# Editing a minibinder against a bacterial thioesterase domain

The target was a bacterial thioesterase domain-containing protein. Its binding site lay along the edge of a β-sheet, where backbone groups were available to pair with another strand and nearby side chains offered a largely nonpolar surface.

Target sequence: MFRVAYPLRFAHCDPAGIAFYPRCLELCDAAVEDWTPAVLGDDRRAMHMGRGLGLPTVSLASTFTAPSRLGDLLDFTVKLTRVGRSSIDLEVDVTCNGTPRFSVHLTQVLIELAGGTSLPWPAEYRQRLEMECQ

Starting minibinder, 86 residues: SVELTEDNPEFKEAKKEVEKIHDKYKQENGIPATFIIKLPDRLILIHKVYFKDDKGELMLITAELDLYADENGNPKPEISETIEKV

Modelled complex:
């Protein structure tokens, strides 16, 4: 459903011009952050600075099936697959010109920053998440 | 080629060692995080635990377990750890 594209730059690659996996996961995080306002209406800054809420990743599993190279335009497709009481599960599929490069399954948990404890979704967020969930 | 999966016996033993290292730092108020990255030639587990040191400073211990095939094609687990101030 949600899609965003980022080019691979020198900063993302090893000296051979091949994408380095920690930088690929940073781009995945950026795609999830960009997905946030499209679904929740608030971006991560508004959640953090305005509501005292964080949404950290607590579980991540990724599989890299083909290398990506300097200058590739990577297409990130973000799908919400489960809405828990205090959590969401996301799948991110990454392609270049329609060809699969890697995938990420992740879980994020809503927390109250002041106490560091998990919280149930506020009703307005949960309603939006349930409408989006596939 | 060697099957580098979570079912590998040497991976399982090394994972227990990672868990033992982190049990010593585990505290009630942290949210631990676990990352699994499957690459064509290696399987990586990253385990993160927050703790407070003797002076009350918030610290993070990160353990990385890499499973790869050595020069003889045998699975070889390697563990590394870092401790840093948050």
């Amino acid at each position: 459903m949600f899609r965003v594209a980022y080019p691979l730059r020198f900063a993302h690659c090893d000296p051979a011009g091949i994408a380095f996996y920690p930088r690929c996961l940073e781009l995945c995080d950026a795609a999830v952050e960009d997905w946030t306002p499209a679904v929740l209406g608030d971006d991560r800054r508004a959640m953090h600075m305005g509501r005292g809420l964080g949404l950290p990743t607590v579980s991540l599993a990724s599989t890299f099936t083909a290398p990506s190279r300097l200058g590739d335009l990577l297409d990130f497709t973000v799908k919400l697959t489960r809405v828990g009481r205090s959590s969401i599960d996301l799948e991110v599929d990454v392609t270049c010109n329609g060809t699969p490069r890697f995938s990420v399954h992740l879980t994020q948990v809503l927390i109250e920053l002041a106490g560091g404890t998990s919280l149930p979704w506020p009703a307005e967020y949960r309603q939006r998440l349930e409408m989006e969930c596939q | 080629s060697v099957e580098l999966t979570e079912d590998n016996p040497e991976f399982k033993e090394a994972k227990k060692e990672v868990e033992k290292i982190h049990d010593k730092y585990k505290q009630e108020n942290g949210i631990p995080a676990t990352f699994i990255i499957k690459l064509p030639d290696r399987l990586i587990l990253i385990h993160k635990v927050y703790f407070k040191d003797d002076k009350g400073e918030l610290m993070l211990i990160t353990a990385e377990l890499d499973l790869y095939a050595d020069e003889n094609g045998n699975p070889k687990p390697e563990i590394s750890e870092t401790i840093e101030k948050v």

All structures and outcomes described here were predicted by computation, with the interface as the basis for comparison, and none was measured.

In the starting model, the binder's first strand ran alongside the target's edge strand. Backbone hydrogen bonds joined binder Thr34, Ile36 and Lys38 to target Val58, Leu60, Ser62 and Phe64. Binder Ile31 and Ala33 rested against target Val58, and binder Phe35 against target Leu60. Farther along, binder Ile37 and Leu39 met the target's aromatic pair, Tyr21 and Phe64, while binder Ile44 reached Tyr21 from the second strand.

Every edit was made to the binder. Each design was built from, and compared with, the best one so far, called the working design.

## Design 1: Lys38 to Met and Leu39 to Tyr

In the first strand, Lys38 made backbone hydrogen bonds with target Ser62 and Phe64 and lay against Thr63. Its neighbor Leu39 contacted target Tyr21 and Phe64. Replacing both was predicted to diminish binding.

Met38 preserved the lysine's contacts, and binder Ile36 gained a hydrogen bond from its backbone to target Ser62. Tyr39, however, kept target Phe64 while losing Tyr21. That loss was a plausible cause, although the paired edits could not be separated here.

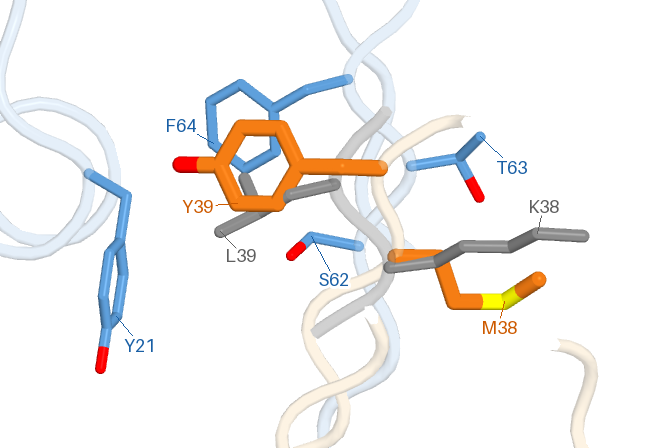
Lys38 to Met and Leu39 to Tyr, with old side chains in gray, new ones in orange, and target Tyr21, Ser62, Thr63 and Phe64 in blue. Throughout, dashed lines are the polar contacts of just the one model drawn; the discussion ignores those that don't recur across predictions.

## Design 2: His47 to Lys

His47 sat in the second strand and had no persistent contact with the target. With lysine there, predicted binding was improved, and this became the working design.

Lys47 made no lasting contact either, so the contacts did not explain the gain. An effect on the binder's own sheet or surface charge was possible.

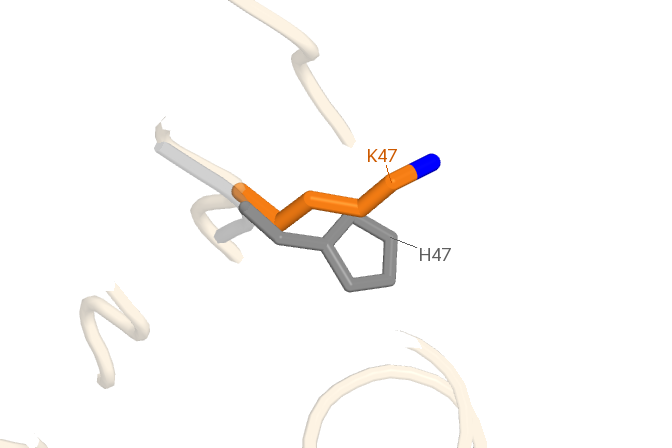
His47 to Lys, with no target residue near enough to be shown.

## Design 3: Thr34 to Trp and Arg42 to Met

Thr34 paired through its backbone with target Val58 and Leu60, while Arg42, in the second strand, grazed target Tyr21. The edits produced a large predicted loss and were discarded.

The binder could no longer be placed reliably on the target. Threonine branches at its β-carbon, a shape that favors extended strands, so exchanging it for bulky tryptophan may have disturbed the pairing. The methionine could also have contributed.

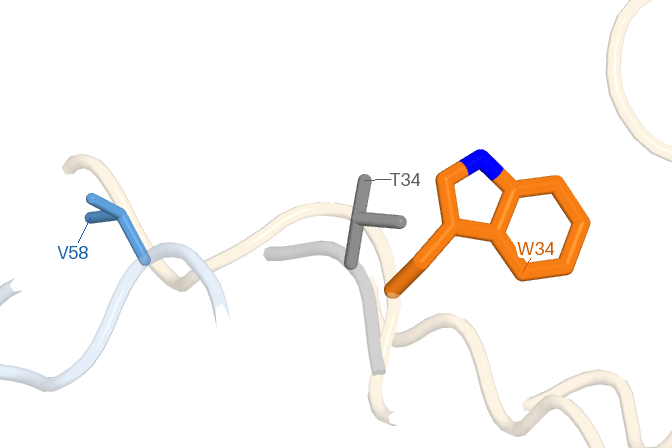
Thr34 to Trp beside target Val58, with the variant superimposed on the earlier design's pose.

## Design 4: Ile44 to Leu and Phe51 to Tyr

Both positions belonged to the second strand, where Ile44 leaned on target Tyr21 and Phe51 had no regular target partner. The result was a poorer predicted binder, and the working design stood.

Leu44 still met target Tyr21, and binder Ile37 added a contact with target Leu25. Nothing in these contacts accounted for the loss.

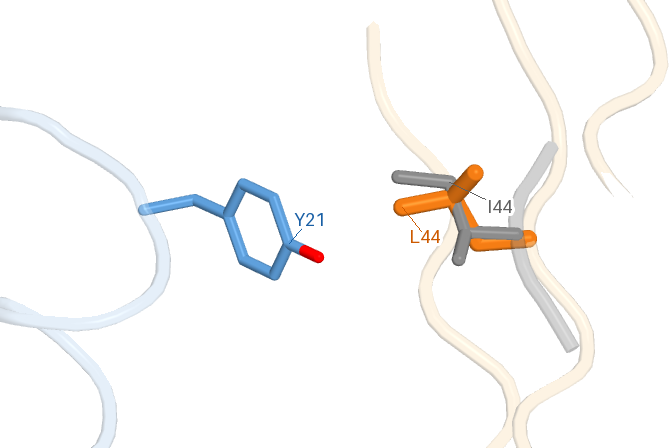
Ile44 to Leu next to target Tyr21.

## Design 5: Leu39 to Tyr

Leu39, which bridged target Tyr21 and Phe64, was now edited alone. Predicted binding was reduced, so leucine stayed.

As in design 1, Tyr39 contacted only Phe64 of the target's aromatic pair. Binder Ile46 picked up a contact with target Tyr21, evidently without making up the difference. A compact, branched leucine probably fitted against both rings more readily than a long, flat tyrosine could.

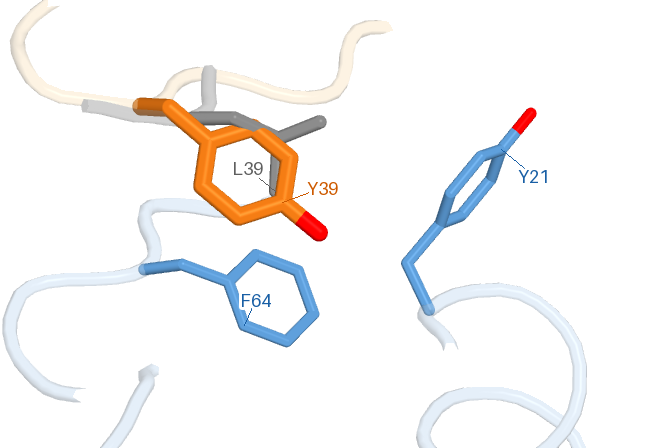
Leu39 to Tyr with target Tyr21 and Phe64.

## Design 6: Ile37 to Met and Lys38 to Trp

Ile37 nestled against target Tyr21 and Phe64. Lys38 was hydrogen-bonded to the backbone of target Ser62 and Phe64 and touched Thr63. Together the edits were predicted to diminish binding sharply, and neither was kept.

No dependable bound arrangement emerged. Methionine is nonpolar but more flexible than isoleucine, and tryptophan needs much more width than lysine, so either might have unsettled this end of the paired strand.

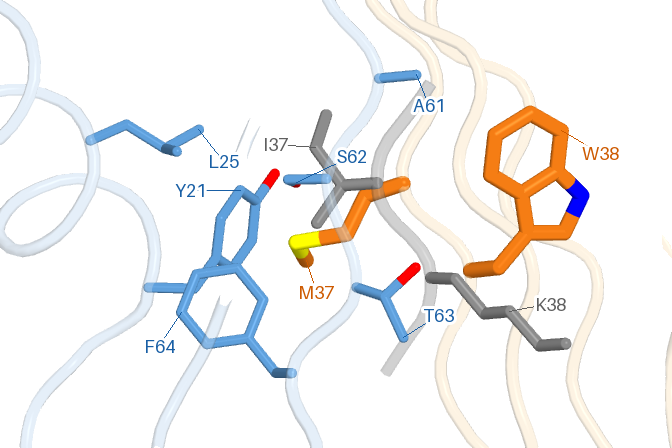
Ile37 to Met and Lys38 to Trp, overlaid on the earlier design's pose near target Tyr21, Leu25 and Ala61 through Phe64.

## Design 7: Lys26 to Leu, Ile36 to Leu and Glu78 to Asp

Ile36 occupied the middle of the paired strand, bonded to the backbone of target Leu60 and Ser62. Neither Lys26, in a loop, nor Glu78, in the fourth strand, consistently reached the target. This design was a far poorer predicted binder and was set aside.

Its position on the target was too uncertain for contacts to be read. Although only position 36 lay in the interface, it could not be assigned the blame, because edits elsewhere can alter the fold that presents a strand.

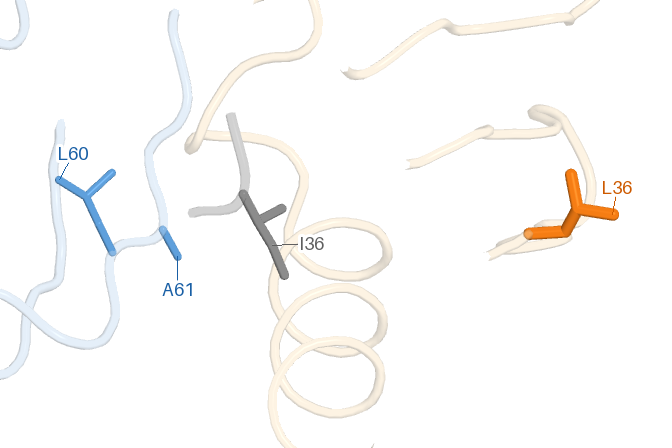
Ile36 to Leu near target Leu60 and Ala61, with the variant placed in the earlier design's pose.

## Design 8: Ala33 to Asn

Ala33, near the beginning of the first strand, sat against target Val58. This single edit brought a large predicted loss, and alanine was retained.

Asn33 only brushed target Thr57 and Val58, though binder Ile36 gained contact with target Ala61. The likely difficulty was that a larger, polar amide suited the valine poorly. Amides give up favorable interactions with water when pressed against a nonpolar surface, whereas alanine's methyl group pays no such price.

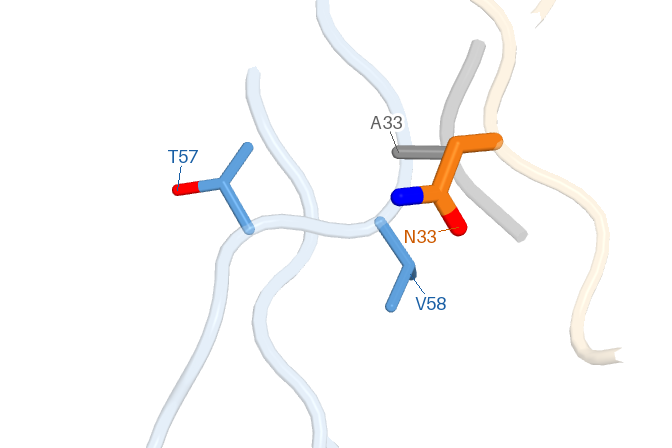
Ala33 to Asn beside target Thr57 and Val58.

## Design 9: Ile37 to Asn, Lys38 to Thr and Pro40 to Leu

Ile37 contacted the target's aromatic pair, Lys38 paired with target Ser62 and Phe64, and Pro40, in the following loop, rested on target Phe64. Predicted binding was greatly reduced, and the edits were dropped.

The model gave no trustworthy placement. Putting polar asparagine against the aromatic rings may have been costly, as may losing proline's restraint on the loop, but no edit was isolated.

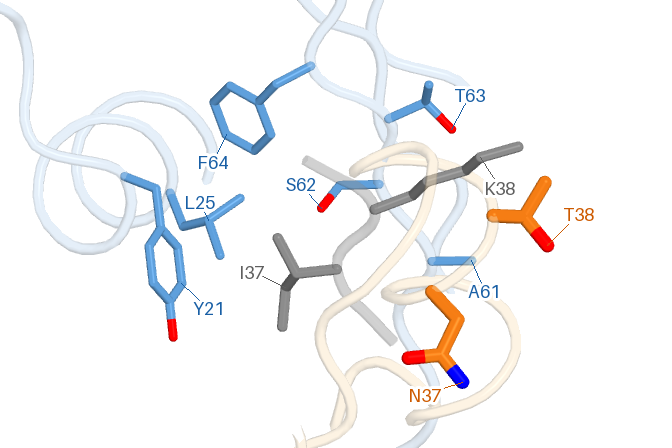
Lys38 to Thr and Ile37 to Asn, superimposed on the earlier design's pose with target Tyr21, Leu25 and Ala61 through Phe64.

## Design 10: Thr34 to Trp, Pro40 to Tyr and Ile44 to Leu

Thr34 was paired with target Val58 and Leu60, Pro40 touched target Phe64, and Ile44 touched target Tyr21. The combination made a much poorer predicted binder and was not adopted.

Trp34 and Leu44 preserved their predecessors' contacts. Tyr40 spread across target Phe64, Thr65, Ala66 and Pro67 and hydrogen-bonded to the Ala66 backbone, while binder Ile36 reached target Ala61. The contacts thus left the loss unexplained, and showed that a broader footprint need not improve predicted binding.

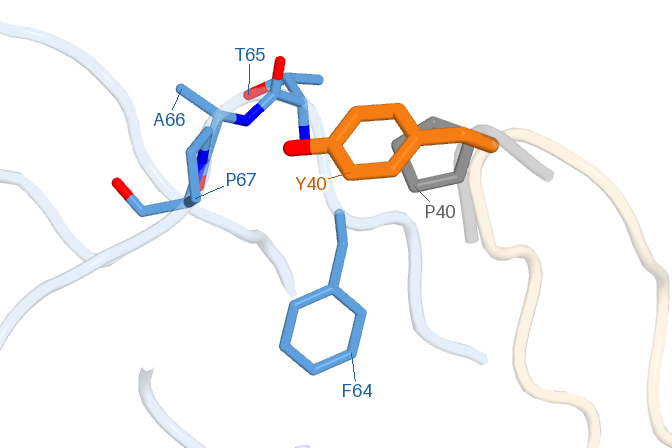
Pro40 to Tyr alongside target Phe64, Thr65, Ala66 and Pro67.

## Design 11: Ile44 to Lys

Ile44 presented a nonpolar side chain to target Tyr21. Substituting lysine led to a predicted loss, leaving the working design as it was.

Lys44 still lay against the tyrosine, and binder Ile37 gained contact with target Leu25. Lysine's methylene chain can cover a ring, but its flexibility and charged tip may have made it a less suitable partner here.

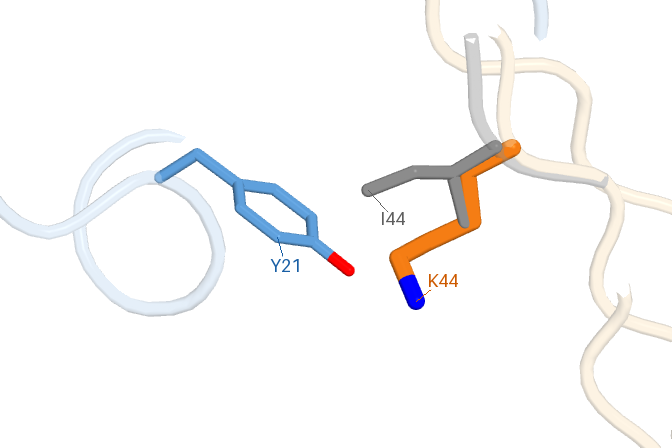
Ile44 to Lys next to target Tyr21.

## Design 12: Asp23 to Lys, Thr34 to Ile and Phe35 to His

Asp23, in the first helix, had no stable target contact. Thr34 bonded to the backbone of target Val58 and Leu60, and Phe35 covered that same leucine. These edits were predicted to diminish binding severely and were rejected.

No convincing binding position was found. Histidine is smaller and more polar than phenylalanine and may have matched target Leu60 poorly. Isoleucine preserved β-branching at position 34, so that feature alone did not safeguard the design.

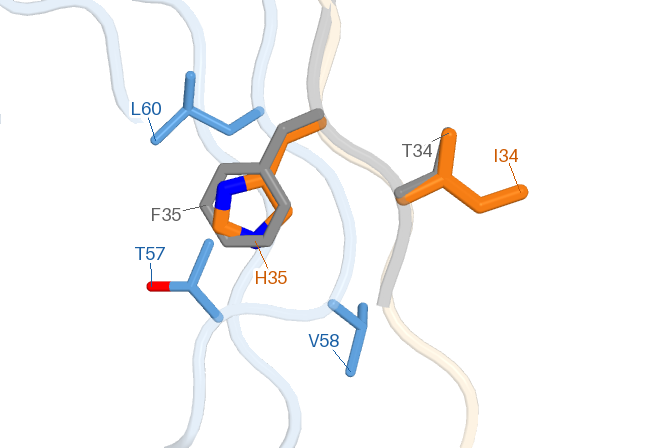
Thr34 to Ile and Phe35 to His with target Thr57, Val58 and Leu60.

## Design 13: Ile31 to Asp and Thr34 to Gln

In the working design, the loop residue Ile31 only skimmed target Ile111, while Thr34 paired with target Val58 and Leu60. Predicted binding was reduced, and neither edit went forward.

Gln34 maintained the backbone bonds and binder Ile36 gained contact with target Ala61, but Asp31 had no lasting hold on the target. A carboxylate was probably ill suited to this nonpolar neighborhood, although the glutamine might have shared responsibility.

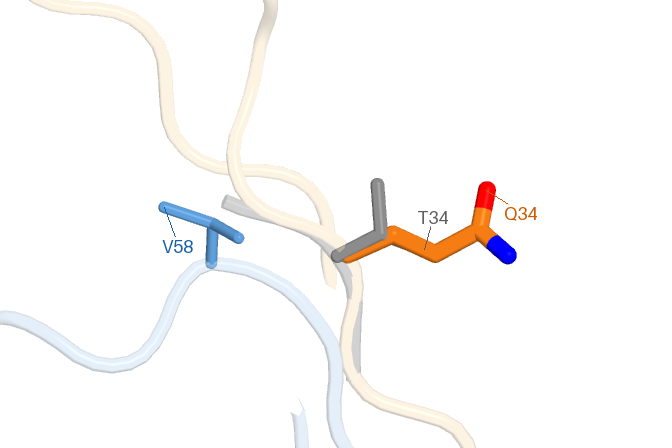
Thr34 to Gln beside target Val58.

## Design 14: Asn29 to Gly and Ile31 to Leu

Both edits fell in the loop before the first strand, where Asn29 made no sustained target contact and Ile31 lightly touched target Ile111. The pair was predicted to boost binding and joined Lys47 in the working design.

Leu31 settled against target Val58, Val109 and Ile111, while Gly29 remained without a target partner. Leucine branches farther from the backbone than isoleucine, which may have let it reach this hydrophobic patch. Glycine may have helped the loop adjust, so the credit belonged to the pair.

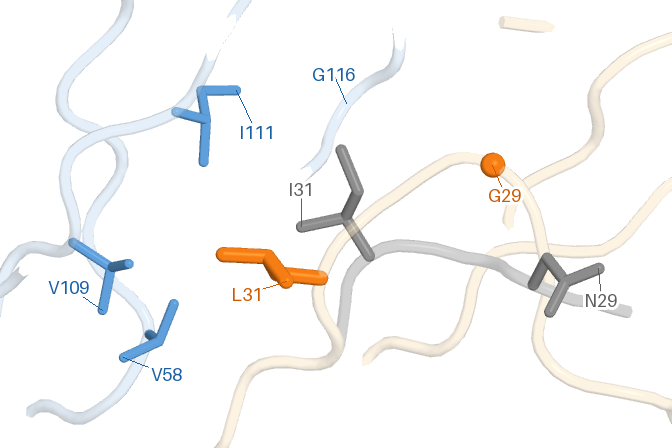
Ile31 to Leu and Asn29 to Gly with target Val58, Val109, Ile111 and Gly116.

## Design 15: Ile44 to Val, Asp66 to Val and Gly73 to Asn

Ile44 contacted target Tyr21, whereas Asp66 and Gly73, in the third and fourth strands, had no persistent target contacts. This was a better predicted binder, and all three edits entered the working design.

The shorter Val44 only grazed target Tyr21, and the other two positions gained no partners, so the contacts offered no explanation. Valine favors β-strands much more than aspartate does, making a steadier binder sheet one possibility.

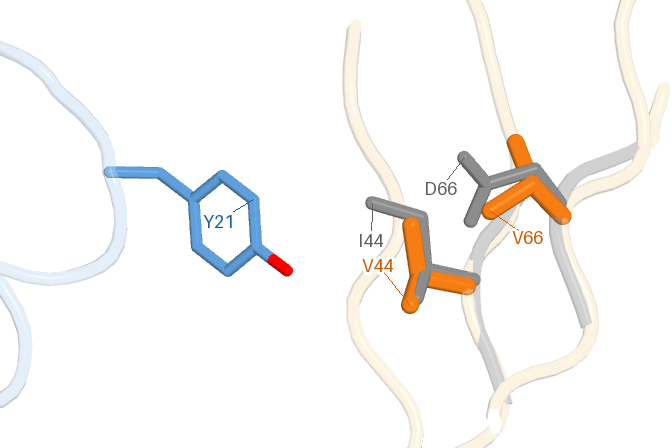
Ile44 to Val and Asp66 to Val, shown with target Tyr21.

## Design 16: Ile36 to Leu

Ile36, whose backbone paired with target Leu60 and Ser62, was this time edited alone. Predicted binding was essentially unchanged, and the working design kept isoleucine.

Leu36 formed the same hydrogen bonds, as seemed reasonable for a position acting mainly through its backbone. This suggested that the loss in design 7 involved the other edits or the combination, though the working design had changed in between.

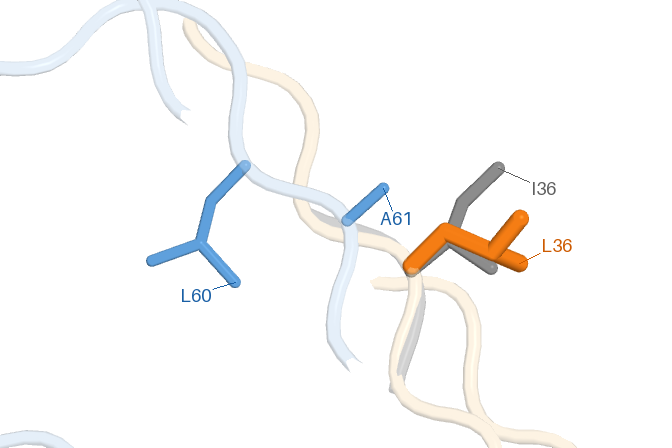
Ile36 to Leu beside target Leu60 and Ala61.

## Design 17: Pro32 to Arg, Leu39 to Ser and Arg42 to Phe

The loop residue Pro32 brushed target Val58, Leu39 bridged target Tyr21 and Phe64, and Arg42 just reached target Tyr21. The outcome was a predicted loss, and the edits were not retained.

Arg32 stayed in light contact with target Val58. Binder Phe42 and Val44 now pressed against target Tyr21, and binder Glu64 hydrogen-bonded to it. However, Ser39 lost that tyrosine and scarcely met target Phe64, while binder Leu31 lost its packing against target Val58 and Val109. These losses at both ends of the strand probably outweighed the additions.

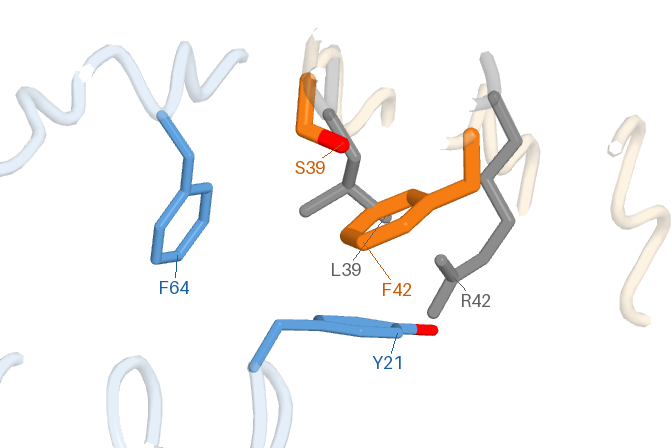
Leu39 to Ser and Arg42 to Phe with target Tyr21 and Phe64.

## The final design

Design 15 was the best overall, a far better predicted binder than the start, with a confidently modelled interface. It carried Asn29 to Gly, Ile31 to Leu, Ile44 to Val, His47 to Lys, Asp66 to Val and Gly73 to Asn.

Final sequence: SVELTEDNPEFKEAKKEVEKIHDKYKQEGGLPATFIIKLPDRLVLIKKVYFKDDKGELMLITAELVLYADENNNPKPEISETIEKV

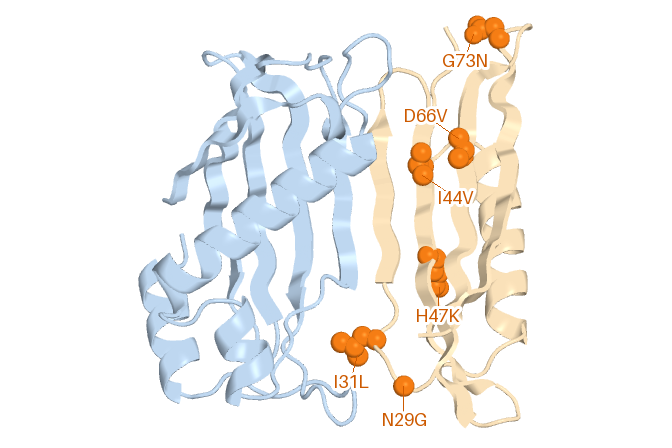
The final complex, with the target in pale blue, the binder in pale orange and side chains that differ from the start as orange spheres.

## What the target wanted from a binder

The predictions favored a binder strand whose backbone at positions 34, 36 and 38 paired with the target edge from Val58 to Phe64. Position 36 accepted isoleucine or leucine. Thr34 and Lys38 were the safest choices, since every design replacing either lost predicted binding, although neither was edited alone.

Around that backbone, the predictions favored nonpolar side chains of fitting size. These were leucine at binder position 31, introduced together with Gly29, for target Val58, Val109 and Ile111; small Ala33 for target Val58; aromatic Phe35 for target Thr57 and Leu60; and aliphatic Ile37 and Leu39 for target Tyr21 and Phe64.

Single edits argued most clearly against asparagine at binder position 33, and also against tyrosine at 39 and lysine at 44. Combined edits suggested, less directly, avoiding polar residues at 31, 35, 37 and 39 and tryptophan at 34 and 38. Overall, the predictions favored keeping the paired strand and its close nonpolar fit intact over simply adding contacts.